# Shaping a minibinder against a DinB-like protein

The starting design is a helical minibinder of 75 residues that lies across a loop-rich surface of its target, a DinB-like domain-containing protein from unclassified Chloroflexota. All structures and effects described here come from computation, and none from laboratory measurement.

Target sequence: MTTRTAFLERLRARGRQTRERALTVVRDLTDEQLAWRPAPTAHSIAYTLWHLARTEDHFQNDVNGKGTVWTTGGFAEKWGYPEKGVGLGWEDERAASLPMPGKQRLLQYVESVFAQADAAADSLDEVKLNEKRYSTFFGYDAILGETLLGSITHGNRHLGEMEYIKGLQGMRGSATT

Starting design: GIIERAYADFLDVLKQYLGAEKYSALSDEKRRKLFRNQLRHPRMEGAYDPVLDLVANDPEQARGAIRAFLELALD

Binder helix 3 rests against target L88, G89 and F138, and its K33 forms a salt bridge with target E91. Helix 4 places L54 on target Y140. Helix 5 runs from the target strand at G139 to D141 toward the target loop spanning K84 to W90. Each variant is made from, and compared with, the working design, meaning the best design so far.

## Helix 5, from strand to loop

The first variant combines Q61K with E71Y and is predicted to be strongly deleterious. Binder Q61 hydrogen bonds to both the side chain and the backbone of target D141, whereas lysine keeps only the packing on target Y140. Y71 gains contact with target K84, but the backbone hydrogen bond between binder A65 and target G139 disappears. A positive charge near an aspartate seems a poor replacement for well-placed hydrogen bonds, although either substitution could be responsible.

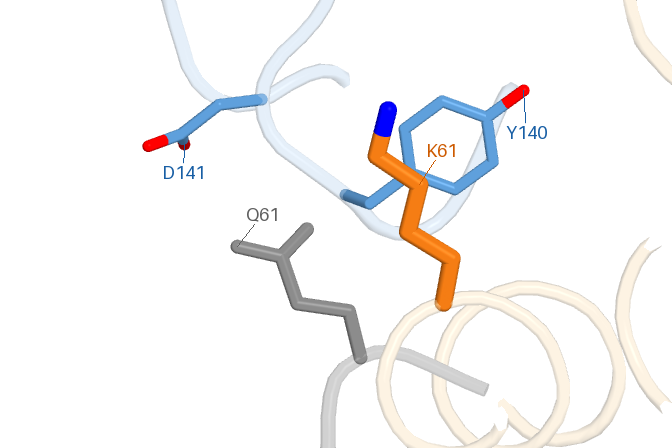
Q61K beside target Y140 and D141, with the old side chain in gray, the new one in orange and target residues in blue. Here and below, any dashes link polar atoms that lie close in one sampled model; the text goes by what most predictions agree on, which may be fewer bonds.

Together, P42F, L72F, A73T and D75N are predicted to boost binding. Where leucine packed only on target F137, the larger F72 also reaches H58, V86 and T136. Binder T73 adds a hydroxyl that hydrogen bonds to the backbone of target L88. Position 42 moves from target R157 to F138, while N75 keeps the contacts of the aspartate. Fuller packing and the new hydrogen bond are plausible contributors, and all four substitutions enter the working design.

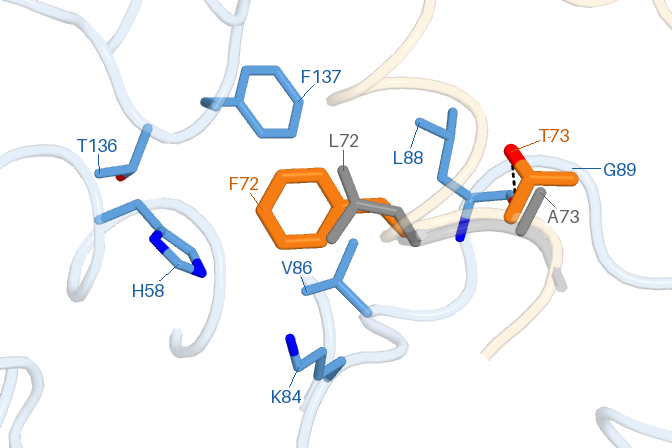
L72F and A73T among target H58, K84, V86, L88, G89, T136 and F137.

## The surface from target T136 to Y140

Pairing V51I with G64I is predicted to diminish binding sharply. Binder V51 packs against target Y140, a contact that isoleucine fails to hold. I64 presses on target G139, which the glycine only grazed, and helix 3 loses contacts with target H154 and R157. The added bulk may shift the way the binder sits.

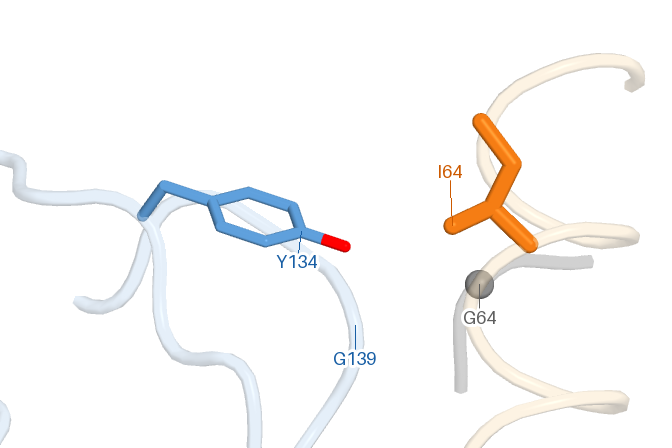
G64I near target Y134 and G139.

M44Q with A68K is predicted to be beneficial. The short alanine hardly reaches the target, but the long lysine side chain lies along target T136, F138 and G139, a reminder that lysine offers packing surface as well as charge. Q44 gives up packing on target R157 while keeping its backbone hydrogen bond there. The backbone of binder F72 also gains hydrogen bonds to target V86 and W90. Both substitutions are carried forward.

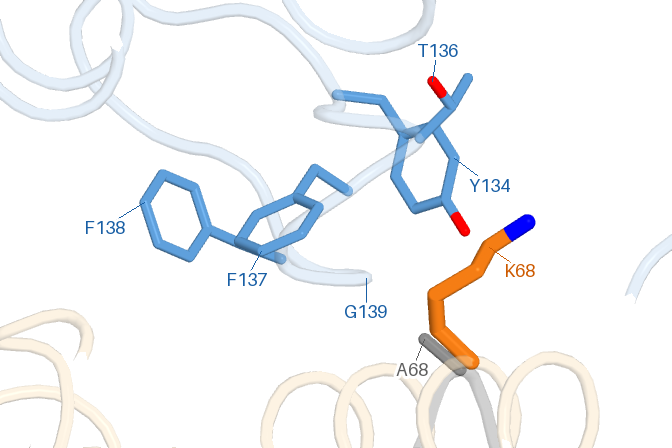
A68K alongside target Y134 and T136 to G139.

For A47V with Y48V, the predicted effect is strongly deleterious. Binder A47 sits against target F138, and valine loses that contact. Position 48 has no lasting target contact in either form, so any effect there may act through the binder's own fold. Binder V51 also leaves target Y140, which suggests that helix 4 is displaced.

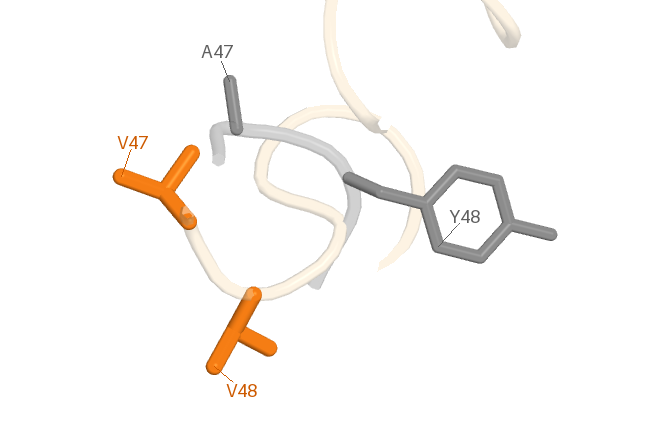
A47V and Y48V, with the old binder laid onto the new pose.

## The target loops and their charged border

A variant carrying K33V, K68R, F72L and L74Q is predicted to diminish binding. Valine cannot form the salt bridge to target E91, and L72 retains target V86 and F137 but loses H58, L88 and the backbone hydrogen bonds. R68 preserves the lysine's packing and adds a hydrogen bond to the backbone of target T136, apparently too little to compensate. Position 74 stays at the margin.

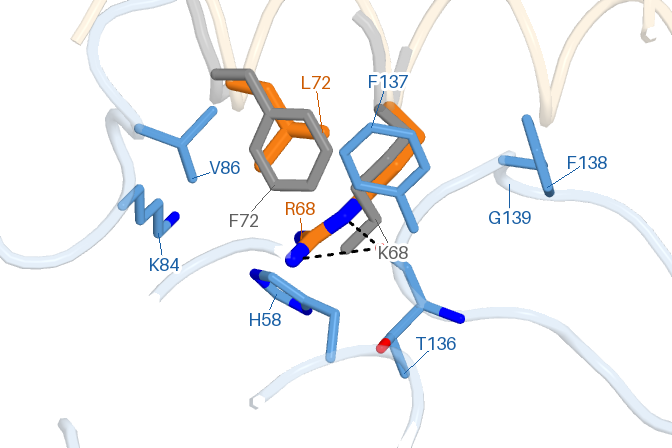
F72L and K68R with target H58, K84, V86 and T136 to G139.

Shortening two acidic side chains, through E45D and E71D, is predicted to be deleterious. D45 keeps the salt bridge to target R157 while its packing moves from target F137 to F138, and D71 gains a salt bridge to target K84. Charge pairing therefore does not explain the result. The cost may lie in the backbone hydrogen bonds lost from binder F72 and T73 to target V86 and W90.

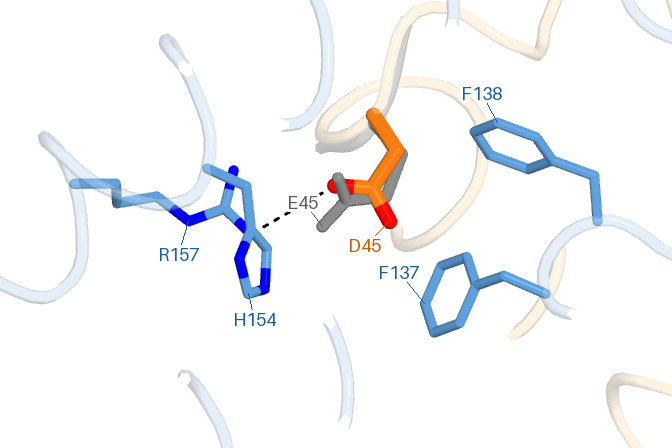
E45D near target F137, F138, H154 and R157.

F72L and N75D, which restore two starting residues, are predicted to be neutral. Here leucine still packs on target H58, V86 and F137, although binder positions 69, 72 and 73 all lose contact with target L88. D75 adds hydrogen bonds to the target backbone from E83 to G85, which may offset those losses. The working design keeps F72 and N75.

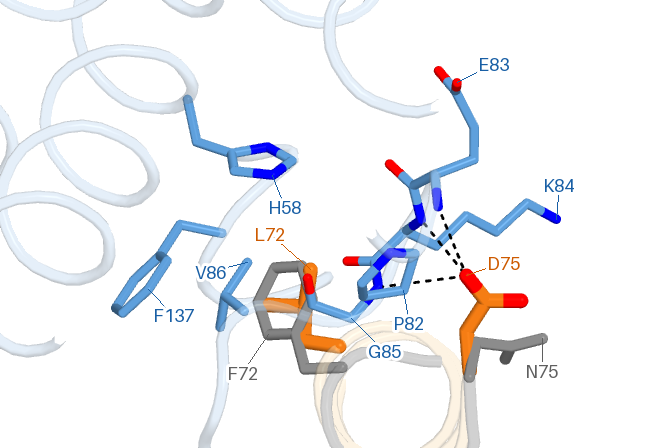
F72L and N75D with target H58, P82 to V86 and F137.

Combining A65T, E71Q, F72M and N75Q is predicted to diminish binding greatly. Methionine preserves much of the phenylalanine's packing, and both glutamines touch target K84. A clearer change lies at the strand, where T65 loses the backbone hydrogen bond to target G139 and binder Q61 no longer packs on target Y140. The branched threonine may hinder close approach, though its effect is not isolated.

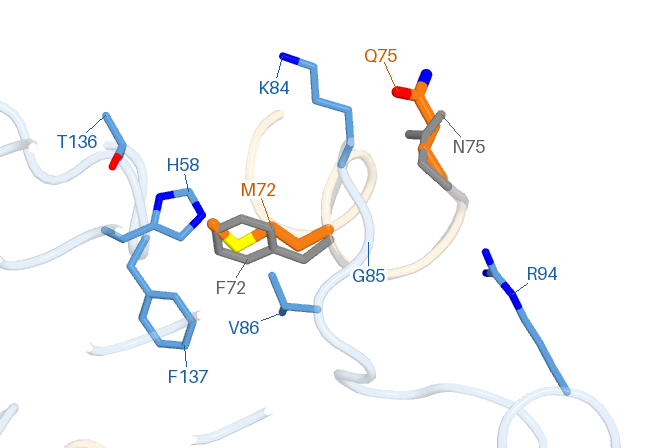
F72M and N75Q among target H58, K84, G85, V86, R94, T136 and F137.

The variant with K68E and N75Y is predicted to be highly deleterious. Y75 keeps the backbone hydrogen bond to target R94, but E68 loses target T136 and F138 and touches only G139. Binder A47 and V51 also come away from target F138 and Y140. Glutamate, shorter than lysine and opposite in charge, probably covers this surface less well.

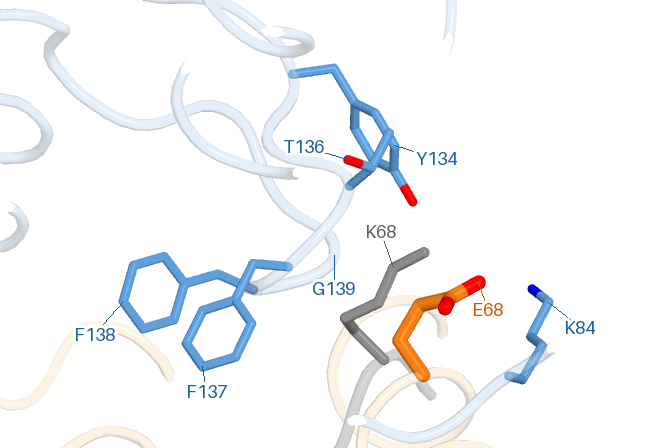
K68E beside target K84, Y134 and T136 to G139.

With E45Q, F72L, T73S and N75D, binding is predicted to diminish. The uncharged Q45 forfeits the salt bridge to target R157, and L72 no longer reaches target H58 or L88. Serine keeps the hydrogen bonds of T73 but, lacking its methyl group, stops packing on target G89. Since F72L with N75D is neutral as a pair, suspicion falls on E45Q, T73S or both.

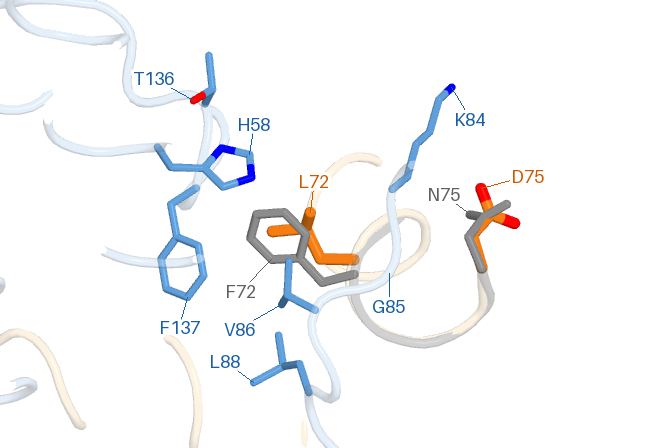
F72L and N75D near target H58, K84 to V86, L88, T136 and F137.

## The pocket at target H58 and the patch at R157

A47V joined to F72N is predicted to be strongly deleterious. The small, polar asparagine abandons the pocket formed by target H58, V86, L88 and F137 and touches G85 instead. V47 moves from target F138 to L149, while binder V51 and A65 lose target Y140. Both the vacated pocket and a shifted helix 4 are likely costs.

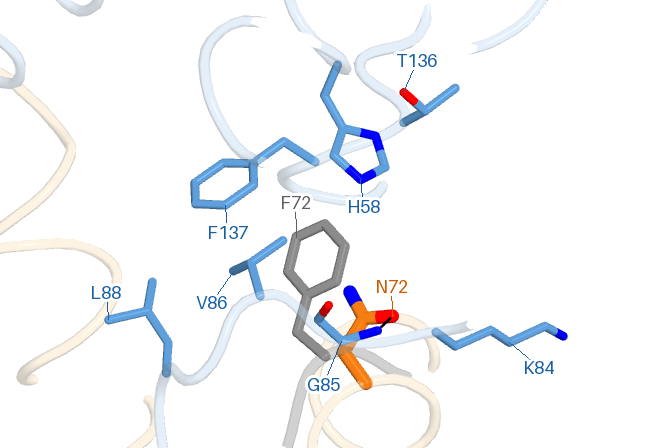
F72N among target H58, K84 to V86, L88, T136 and F137.

Introducing E45Q, E71R, F72Y and L74M is predicted to diminish binding severely. Tyrosine keeps most of the ring's packing and hydrogen bonds to target H58 and the backbone of T136. However, Q45 exchanges the salt bridge with target R157 for a hydrogen bond to H154, and R71 leaves target K84, perhaps through repulsion between like charges. M74 makes no stable contact. New hydrogen bonds alone do not ensure a better interface.

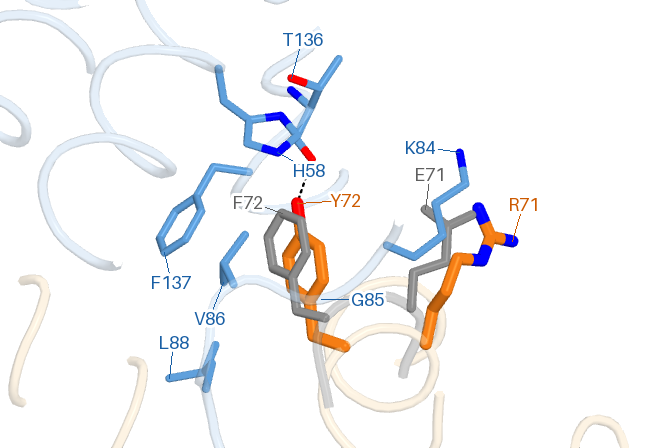
F72Y and E71R with target H58, K84 to V86, L88, T136 and F137.

E45Q together with P59R is predicted to be deleterious. Neither proline nor arginine at binder position 59 holds a target contact, which directs attention to position 45. Glutamine packs more widely, on target F137, F138 and H154, but lacks the charge to pair with R157. As in the E45D variant, backbone hydrogen bonds from binder F72 and T73 are also lost.

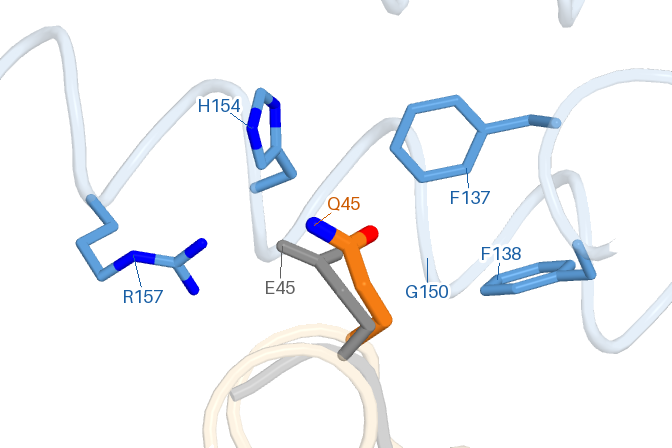
E45Q beside target F137, F138, G150, H154 and R157.

## Packing around target Y140 and L88

The pair A47I and A65M is predicted to be highly deleterious. Both larger residues keep the alanines' contacts, I47 with target F138 and M65 with target G139 and Y140. The losses appear elsewhere, as binder V51 leaves target Y140 and binder F72 loses its backbone hydrogen bond to target V86. Extra volume at these close approaches may push other parts of the interface apart.

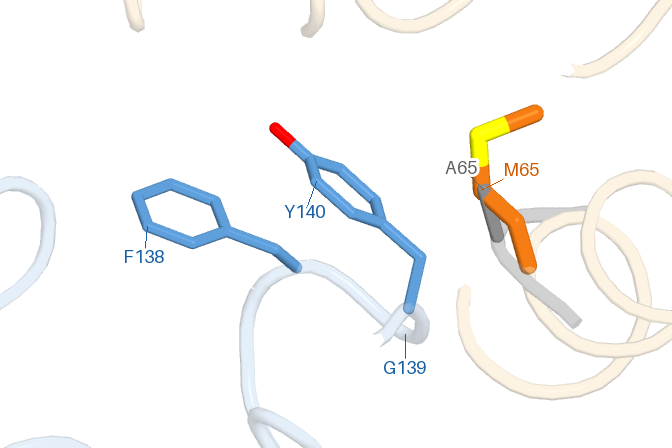
A65M against target F138, G139 and Y140.

H41F, K68A, F72K and N75D in combination are predicted to diminish binding greatly. No reliable bound arrangement emerges, so the new contacts cannot be described. In the working design, binder H41 rests on target L88 and F137, K68 covers the surface around target F138, and F72 fills the pocket. Trimming the lysine and putting a charge into a largely nonpolar pocket are plausible causes.

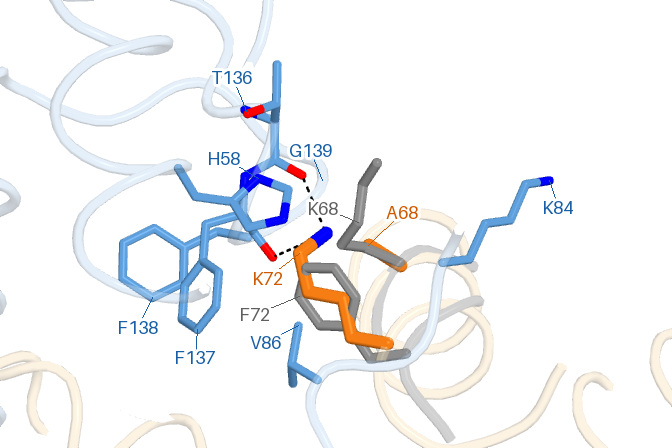
F72K and K68A with target H58, K84, V86 and T136 to G139.

For F69I with F72L, the prediction is strongly deleterious. Both phenylalanines pack on target L88, and neither replacement does, with I69 only brushing target F137. Binder T73 loses its hydrogen bond to target L88, and binder Q61 its packing on target Y140. Because F72L is tolerated alongside N75D, F69I is the likelier cause, although that neutral variant also loses the L88 contacts, so these cannot be the whole explanation.

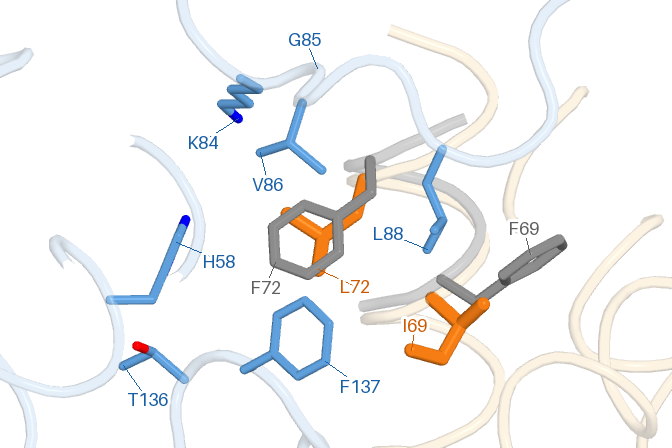
F72L and F69I among target H58, K84 to V86, L88, T136 and F137.

## The whole interface

The best design overall carries P42F, M44Q, A68K, L72F, A73T and D75N. Together these substitutions are predicted to boost binding greatly over the starting design, and the interface is modelled with confidence.

Final design: GIIERAYADFLDVLKQYLGAEKYSALSDEKRRKLFRNQLRHFRQEGAYDPVLDLVANDPEQARGAIRKFLEFTLN

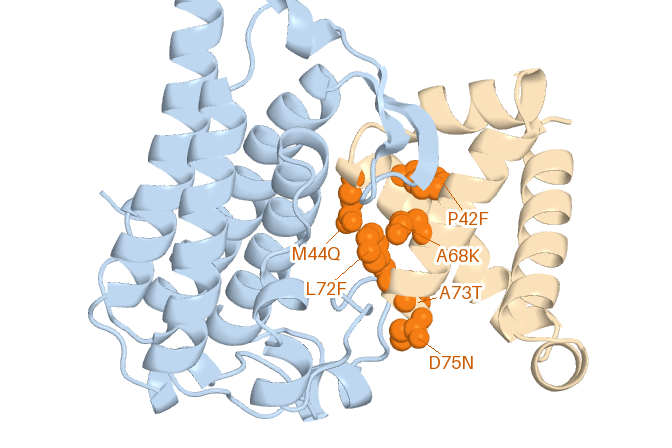
The final complex, with the target in pale blue, the binder in pale orange and side chains that differ from the start as orange spheres.

The predictions favor a binder that holds the target's loops and strand at once. At the loops, they favor a large nonpolar residue at binder position 72, against target H58, V86 and F137. Phenylalanine serves, and leucine is tolerated in one pairing with D75. Nearby, binder H41 and F69 cover target L88, while T73 bonds to its backbone. At the strand, they favor the hydrogen bonds of binder Q61, a small A65, and V51 and L54 on target Y140. Between these sites, a small A47 and a long K68 on the binder meet target F138, and at the border binder K33 and E45 pair with target E91 and R157.

The predictions disfavor added bulk at binder positions 47, 64 and 65, a small polar or charged residue at 72, an acid at 68, and removal of the ring at 69 or the charge at 45. Because every variant changes several residues, these preferences are inferences. Their common theme is that a new side-chain contact seldom pays when the backbone hydrogen bonds of helix 5 are lost along the way.